The starting design is a helical minibinder of 79 residues that lies against its target, a Rap1a immunity protein domain-containing protein from Alphaproteobacteria, mainly along its first and third helices. All structures here are predicted, and the verdicts on binding are computed from them rather than measured.

Target: MILAGGMIVSSTGAAQALTADDVLNNMTTDQRYSYIAGVVGGLAYSRYLREQPDQAGMSCIYDWYHDAETDSWPQIATWFARHPDRQVEPLLYVLIKRECGE

Starting binder: DEDESDEERFFRLVVKGLRKNLYKLLAKSPHGSAEVLRKLRSPEVVFEAVRAVLEMKMQGFSPEEIAERLAAMLERAAQ

Co-folded model of the target and the binder:
Amino acid sequence: MILAGGMIVSSTGAAQALTADDVLNNMTTDQRYSYIAGVVGGLAYSRYLREQPDQAGMSCIYDWYHDAETDSWPQIATWFARHPDRQVEPLLYVLIKRECGE
Amino acid sequence: DEDESDEERFFRLVVKGLRKNLYKLLAKSPHGSAEVLRKLRSPEVVFEAVRAVLEMKMQGFSPEEIAERLAAMLERAAQ
């Protein structure tokens, strides 16, 4: 017999960080840009505060993400596709650490 | 030195770096006119431009195609 109420799928009761799959597959281009830009900006600001007056680390992060000649988007897309259930913030941190050090 | 907060300095350095990269991009193209470059004096225009650049990167455009399309966009930017 099927227990009609035996499996309860709870909606999330609190906001959750977005997953890599959400960014790749469940966002418009505008939403994707804005969400990732926010995370990148926060990591860059934190780096700036830690290393000031040295701006090289902060600049590396912004240049990697925004410069027309970097391959930031292919790197993000490939990395997120490998880890679709993981949170965006830790995944971006790994990429930024690889590109710009700590 | 005491006139500028950390947040103000961060913003200034970010805008300066992004603008420098946009100048470099547009200088590779015949479309980077003095009129187009002047519009990048506005920080708001700089942020609109880098957003446009990234969106075109996501669509697979080459840097040369991005420079051409960006210049056209900036020519149309409000005065």
């Amino acid at each position: 017999m099927i227990l009609a109420g035996g499996m309860i799928v709870s909606s999330t009761g609190a906001a959750q960080a977005l997953t890599a799959d959400d960014v790749l597959n469940n966002m418009t281009t505008d939403q994707r840009y804005s969400y990732i830009a926010g995370v990148v900006g926060g990591l860059a600001y934190s780096r700036y505060l830690r290393e000031q007056p040295d701006q090289a680390g902060m600049s590396c992060i912004y240049d990697w993400y925004h410069d027309a000649e970097t391959d930031s988007w292919p790197q993000i897309a490939t990395w997120f596709a490998r880890h679709p259930d993981r949170q965006v913030e830790p995944l971006l941190y790994v990429l930024i650490k690889r590109e710009c050090g700590e | 030195d005491e006139d500028e907060s950390d947040e103000e300095r961060f913003f200034r350095l970010v805008v300066k770096g992004l603008r420098k990269n946009l100048y470099k991009l547009l200088a590779k193209s015949p479309h980077g006119s003095a009129e187009v470059l002047r519009k990048l004096r506005s920080p708001e225009v700089v942020f609109e431009a880098v957003r446009a650049v990234l969106e075109m990167k996501m669509q697979g455009f080459s840097p040369e195609e991005i420079a051409e399309r960006l210049a056209a966009m900036l020519e149309r930017a409000a005065q």

On the binder's first helix, Phe10 nestles among the target's Ala44, Tyr45, Tyr48, Met58 and Tyr62. On the third, Arg51 pairs with target Asp30, Leu54 rests against target Tyr33 and Tyr65, and Lys57 reaches the target's acidic loop, Asp67 to Thr70.

Each candidate makes one or more swaps in the parent, the best binder so far, and replaces it only if predicted to bind better.

## Met58Gly

Does Met58Gly weaken or strengthen the binder's grip? It weakens the predicted grip. The binder's Met58, on the third helix, lies against target Arg32 and Trp73, whereas glycine only grazes target Tyr33. Removing the side chain probably costs useful packing, and glycine may also loosen the helix.

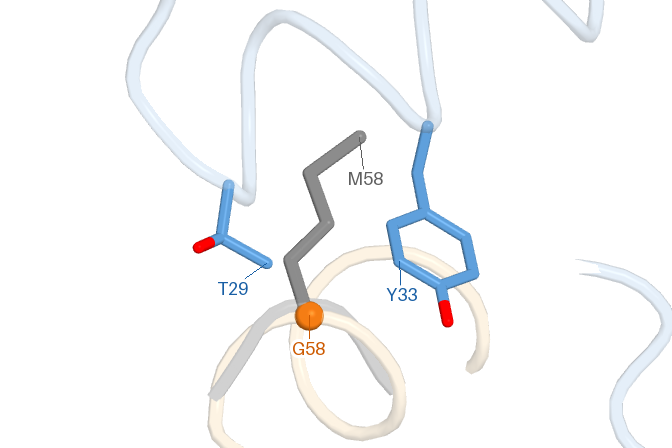
Met58Gly near target Thr29 and Tyr33, with the old binder overlaid on the new pose, the old side chain gray, the new residue orange and target residues blue. The close-ups each come from a single predicted structure, whose polar contacts are dashed; the text counts only contacts that most of the models share.

## Glu7Asp/Phe10Ser/Lys28Glu

Is it true that Glu7Asp/Phe10Ser/Lys28Glu would impair recognition? Yes, predicted recognition is far worse, and the binder cannot be placed reliably. In the parent, Glu7 hydrogen-bonds to target Tyr45, Phe10 fills the tyrosine-rich pocket, and Lys28 pairs with target Glu69. The shorter reach, missing ring and reversed charge could each contribute.

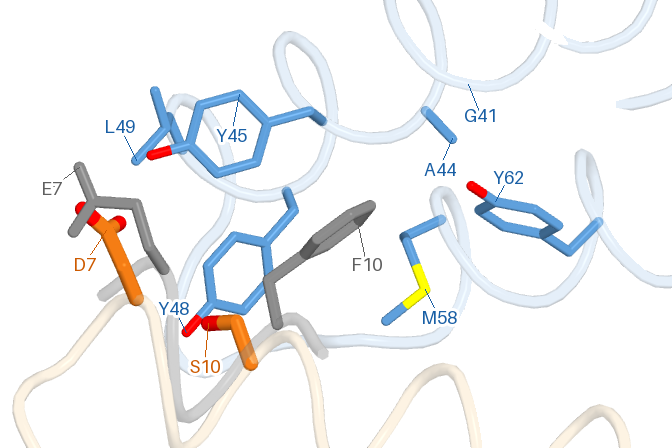
Phe10Ser and Glu7Asp overlaid on the parent's pose, near target Tyr45, Tyr48, Met58 and Tyr62.

## Phe10Leu/Arg51Phe/Leu54Val

How does Phe10Leu/Arg51Phe/Leu54Val affect binding? The predicted impact is strongly negative, with no dependable bound arrangement. Leucine offers less surface to the pocket, phenylalanine cannot form a salt bridge with target Asp30, and valine may fall short of target Tyr33 and Tyr65. This candidate cannot separate those effects.

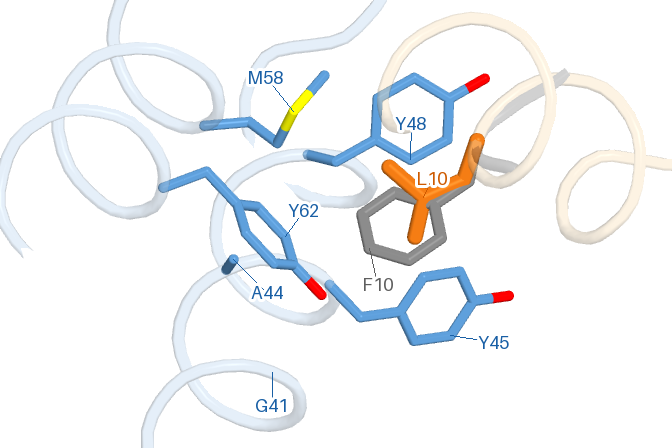
Phe10Leu overlaid on the parent's pose, among target Tyr45, Tyr48, Met58 and Tyr62.

## Arg51Phe

Which way, if any, does Arg51Phe alone move binding? Sharply downward, in the prediction. The new residue still touches target Tyr33 and adds a backbone hydrogen bond to it, but the salt bridge to target Asp30 disappears, as do first-helix contacts with target Tyr48 and Leu49. Packing seems a poor substitute for charge here.

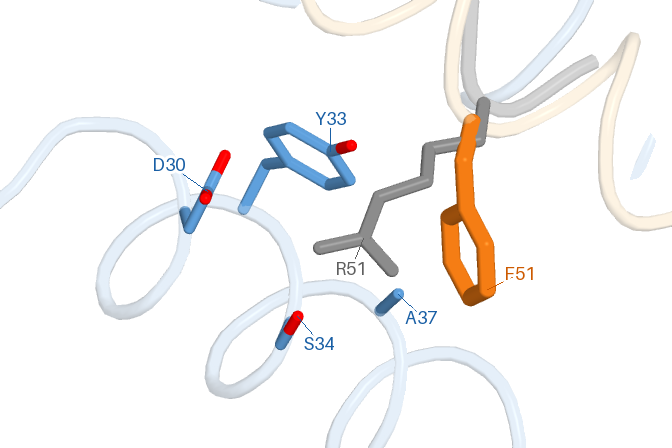
Arg51Phe beside target Asp30, Tyr33, Ser34 and Ala37.

## Val14Ala

Does Val14Ala loosen or tighten the grip? Neither: the modelled grip is essentially unchanged, and the parent stays. Alanine touches target Tyr62 from the first helix, as valine does, so the smaller side chain appears sufficient in this setting.

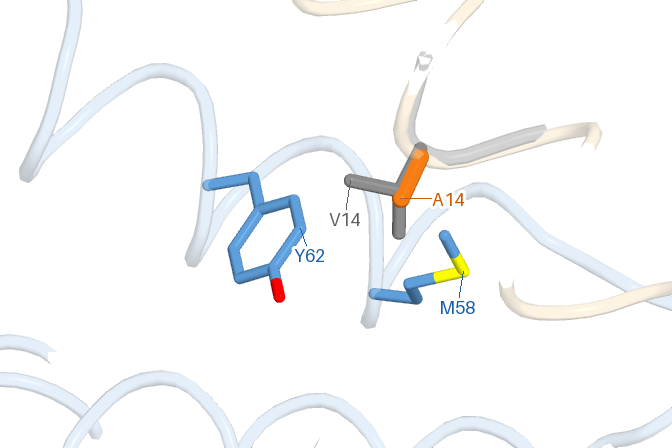
Val14Ala beside target Met58 and Tyr62.

## Lys57Leu/Met58Ala

Would Lys57Leu/Met58Ala impair recognition? Yes, it is predicted to do so severely, and no convincing complex emerges. The parent's Lys57 hydrogen-bonds to target Thr70 and Ser72 and to the backbone of target Tyr65 and Asp67. A leucine side chain can do none of this, while alanine probably gives up the packing against target Arg32 and Trp73.

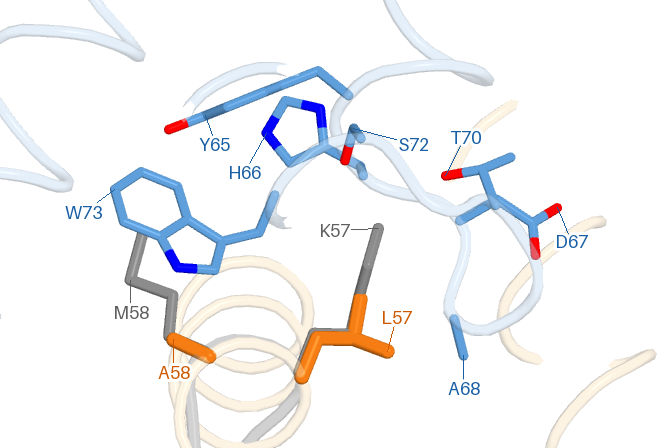
Lys57Leu/Met58Ala overlaid on the parent's pose, near target Tyr65, Asp67, Thr70, Ser72 and Trp73.

## Asp6Glu/Asn21Leu/Pro63Val

What is the impact of Asp6Glu/Asn21Leu/Pro63Val? Very negative, by prediction, leaving the binder's placement uncertain. In the parent, Asp6 touches target Leu49, Asn21 hydrogen-bonds to target Asp63, and Pro63, on the fourth helix, meets target Glu69. Leucine cannot keep that hydrogen bond, but the contacts do not reveal why the loss is so large.

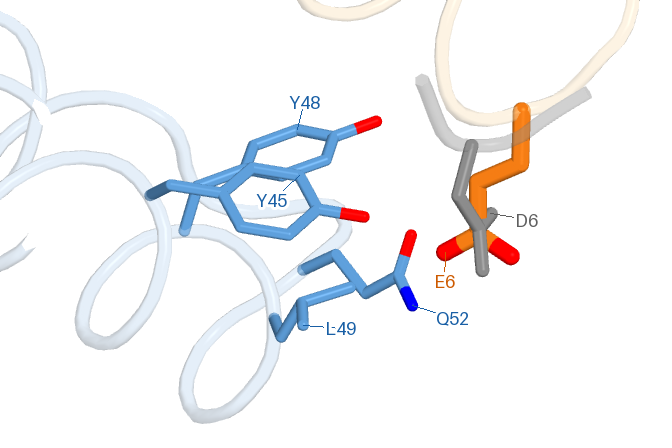
Asp6Glu overlaid on the parent's pose, near target Tyr45, Tyr48, Leu49 and Gln52.

## Asp6Pro/Val50Thr

In what direction, if any, does Asp6Pro/Val50Thr move binding? Predicted binding moves upward, and this candidate becomes the parent. Position 6 trades its contact with target Leu49 for a backbone hydrogen bond to target Tyr48, while the binder's Arg9 shifts its hydrogen bond from that tyrosine to the backbone of target Pro53. Thr50 rests on target His66 as valine did. Proline may steady the start of the first helix, though the swaps are not separated here.

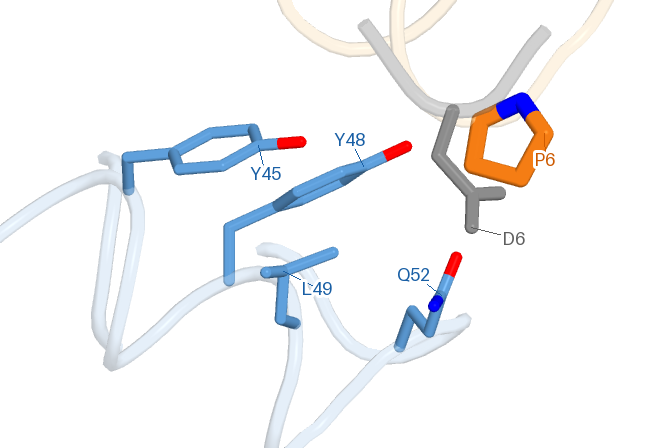
Asp6Pro beside target Tyr45, Tyr48, Leu49 and Gln52.

## Asn21Ile

Does Asn21Ile weaken or strengthen the hold? Neither: the computed hold is about the same, so asparagine stays. Isoleucine loses the hydrogen bond to target Asp63 but lies against target Asp63, His66 and Asp67. The added packing may offset the lost polar contact.

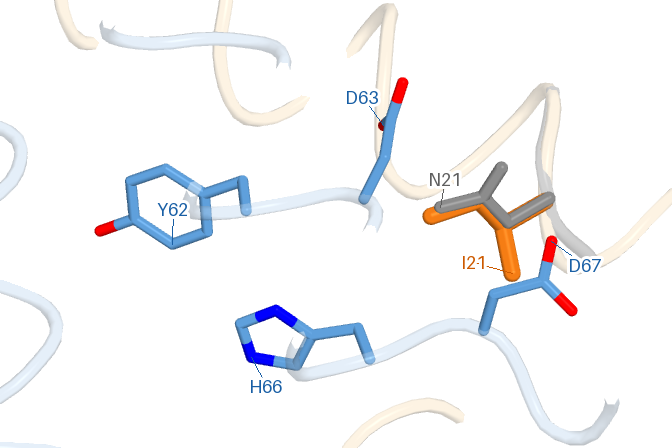
Asn21Ile beside target Tyr62, Asp63, His66 and Asp67.

## Lys57Arg

Is it true that Lys57Arg would impair recognition? No, recognition is predicted to improve, and arginine is carried forward. It gives up lysine's hydrogen bonds to target Tyr65, Thr70 and Ser72, but bonds to the backbone of target Asp67 and Ala68 and forms a salt bridge with target Asp71. Its broad, positively charged tip plausibly suits a loop so rich in oxygen atoms.

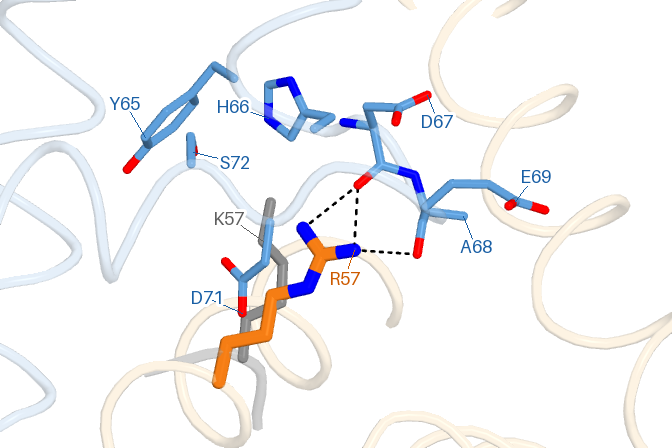
Lys57Arg beside target Asp67, Ala68, Asp71 and Ser72.

## Gly17Lys/Phe61Lys

How does Gly17Lys/Phe61Lys affect binding? Negatively, according to the prediction. Neither original residue keeps a steady contact with the target. Lys17, on the first helix, now touches target Ser59 and pairs with target Asp63, while Lys61, in a loop, remains unengaged. The binder's Thr50 also loses contact with target His66. A new salt bridge is no guarantee of progress, and which swap does the harm is unclear.

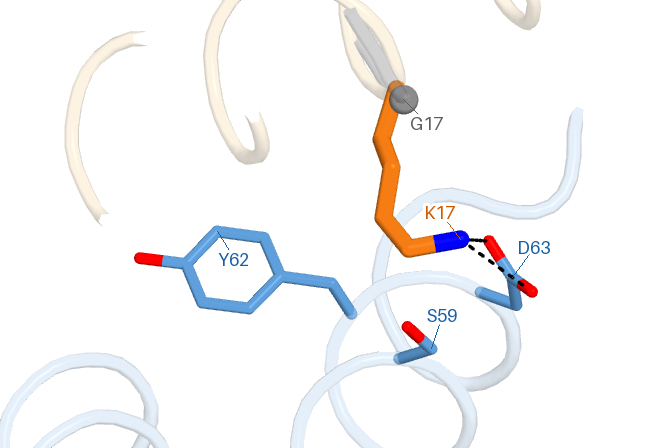
Gly17Lys beside target Ser59, Tyr62 and Asp63.

## Phe10Met/Leu54Tyr

Which way, if any, does Phe10Met/Leu54Tyr shift binding? Far downward, as modelled. Methionine keeps phenylalanine's pocket neighbours, and tyrosine adds hydrogen bonds to target Ser72 and Trp73. However, the binder's Pro6, Arg9 and Arg57 lose hydrogen bonds to target Tyr48, Pro53 and Ala68, respectively. Methionine may fill the pocket less snugly, or the bulky tyrosine may nudge the binder out of position.

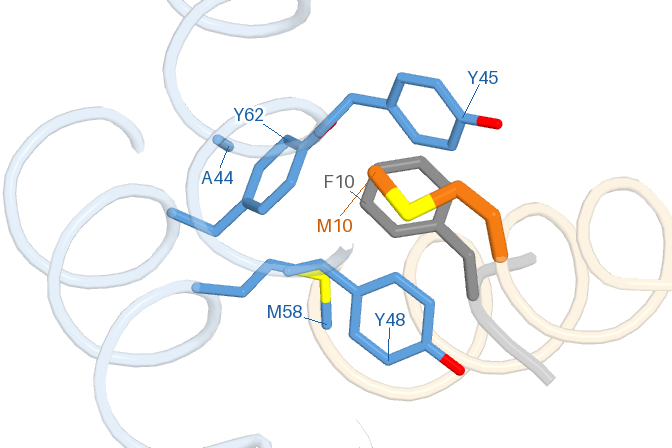
Phe10Met among target Tyr45, Tyr48, Met58 and Tyr62.

## Arg57Phe

Does Arg57Phe weaken or strengthen the grip? It greatly weakens the predicted grip, leaving no trustworthy docking position. Phenylalanine can neither donate arginine's hydrogen bonds to the target loop nor pair with target Asp71. This lone swap suggests that the site needs a polar, preferably positive, side chain.

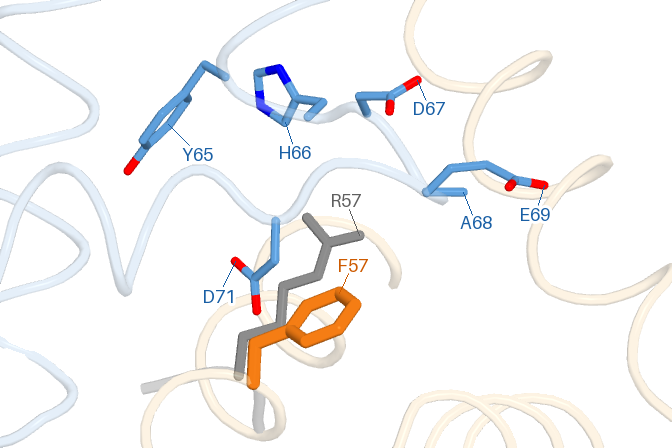
Arg57Phe overlaid on the parent's pose, near target Asp67, Ala68, Glu69 and Asp71.

## Val14Ala with Pro6, Thr50 and Arg57

Would Val14Ala impair recognition in this parent? Yes, this time predicted recognition suffers. Alanine still touches target Tyr62, and the binder's Leu18 joins it there, but the distant Arg57 loses its salt bridge with target Asp71. Since the swap was neutral earlier, its cost seems to depend on how the rest of the binder sits.

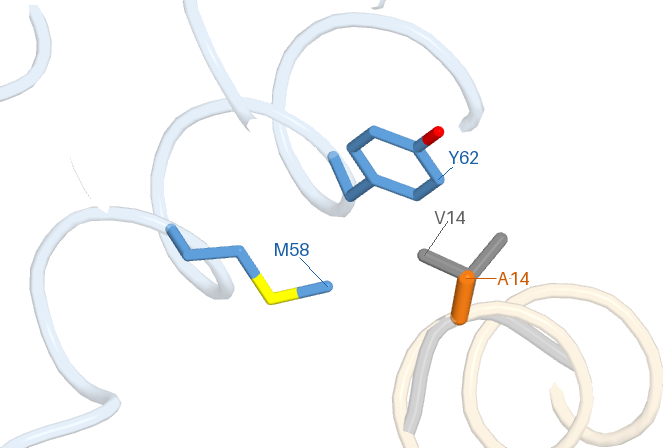
Val14Ala next to target Met58 and Tyr62.

## Pro6Asp

What is the impact of the reversal Pro6Asp? It is expected to be negative. Aspartate keeps the backbone hydrogen bond to target Tyr48 and even adds a bond to target Gln52, so the contacts do not explain the drop. With Thr50 unchanged, this isolates a benefit of proline, perhaps its rigidity near the start of the helix.

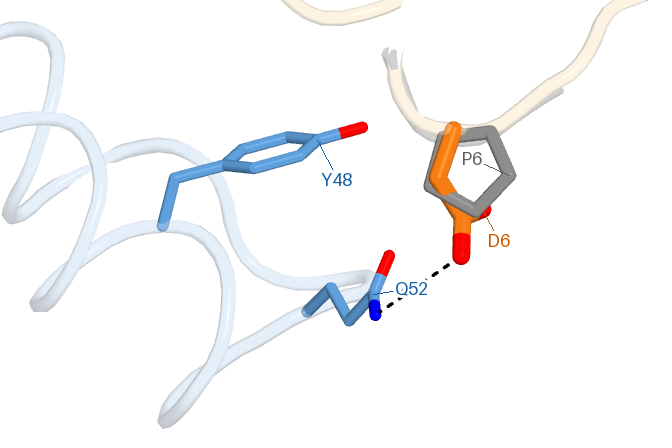
Pro6Asp beside target Tyr48 and Gln52.

## Leu54Met/Glu55Val/Pro63Leu

In what direction, if any, does Leu54Met/Glu55Val/Pro63Leu move binding? Upward, by prediction, and all three swaps enter the parent. Met54 keeps the packing against target Tyr33 and Tyr65. Val55 still touches target Thr29 while removing a negative charge near target Asp30. Leu63 reaches target Ala68 and Glu69, where the previous parent's proline had no lasting contact.

Elsewhere, the binder's Asn21 bonds to target Asp63, its Lys24 pairs with target Glu69, and its Arg57 changes partners around the loop. Reduced repulsion and extra packing could both help, but no single swap can claim the gain.

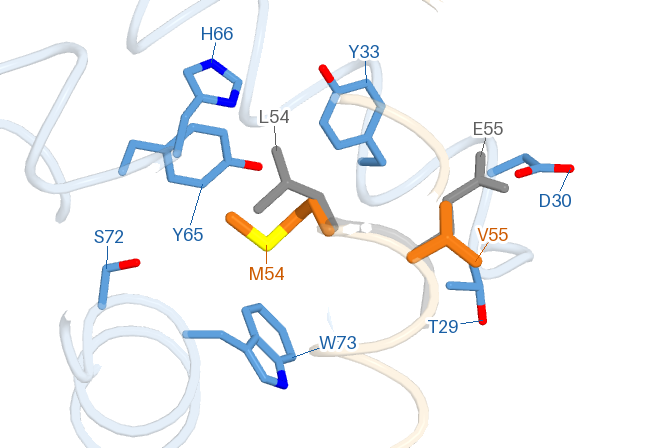
Leu54Met and Glu55Val near target Thr29, Asp30, Tyr33 and Tyr65.

## Leu18Gln/Arg57His

Does Leu18Gln/Arg57His loosen or tighten the hold? It loosens the computed hold a great deal. Gln18 touches target His66 as leucine did. His57 hydrogen-bonds to target Asp71 but loses arginine's bonds to target Tyr65, His66, Thr70 and Ser72. Shorter and mostly uncharged, histidine is a likely contributor, although glutamine may share the blame.

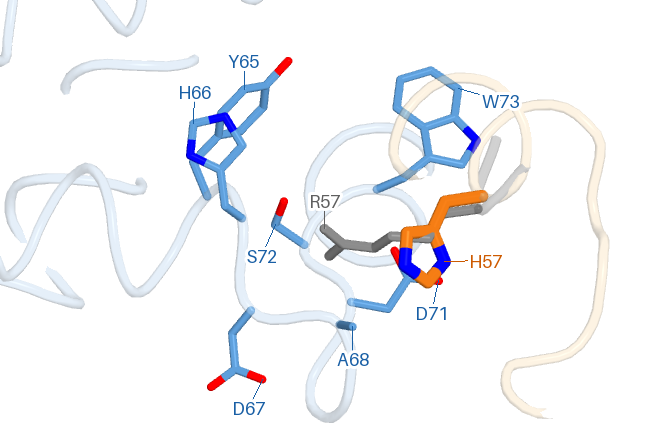
Arg57His near target Tyr65, His66, Ala68, Asp71 and Ser72.

## Val14Ala with Met54, Val55 and Leu63

Is it true that Val14Ala would impair recognition here? Yes, recognition is predicted to be worse, so valine stays. The contact with target Tyr62 survives, but the binder's Asn21 lets go of target Asp63 and Asp67, and its Lys24 parts from target Glu69. Valine's bulk may help position the first helix for these contacts farther along.

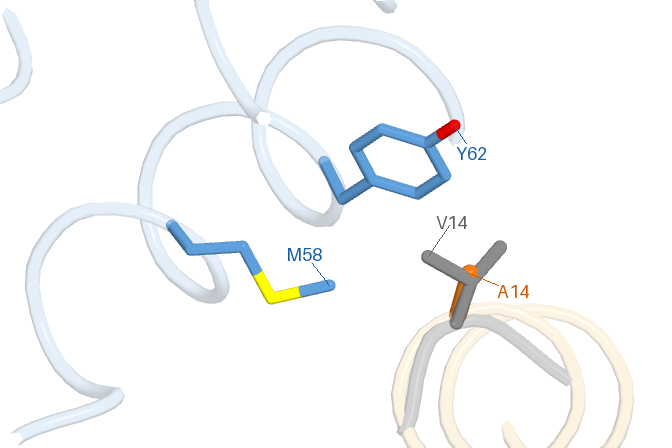
Val14Ala alongside target Met58 and Tyr62.

## What this target wants

The best design carries Asp6Pro/Val50Thr/Leu54Met/Glu55Val/Lys57Arg/Pro63Leu and is predicted to bind far better than the start.

Final binder: DEDESPEERFFRLVVKGLRKNLYKLLAKSPHGSAEVLRKLRSPEVVFEATRAVMVMRMQGFSLEEIAERLAAMLERAAQ

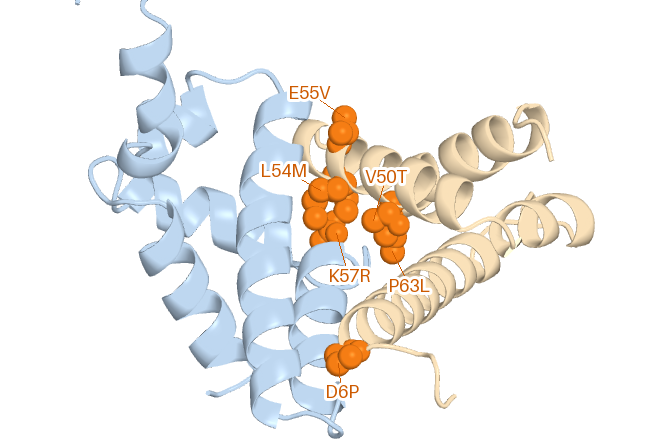
The whole final complex, with the target pale blue, the binder pale orange and side chains that differ from the start as orange spheres.

On the binder's first helix, the predictions favor Phe10 in the pocket formed by target Tyr45, Tyr48, Met58 and Tyr62. Every candidate replacing it fares far worse, though each carries other swaps too. They also favor a rigid proline at position 6 and, in the improved parents, valine over alanine at 14.

On the third helix, they favor positive charge at 51, facing target Asp30, and a long, positive hydrogen-bond donor at 57, facing the acidic loop, with arginine the best of those tried. Methionine at binder position 58 supplies packing against target Arg32 and Trp73. Nonpolar Met54 and Val55 are favored as a group with Leu63 on the fourth helix.

The predictions argue against nonpolar replacements for the binder's charges at 51 and 57, and against stripping its position 58 down to glycine. They also discourage chasing new hydrogen bonds or salt bridges for their own sake, since several candidates gain them and still fall behind.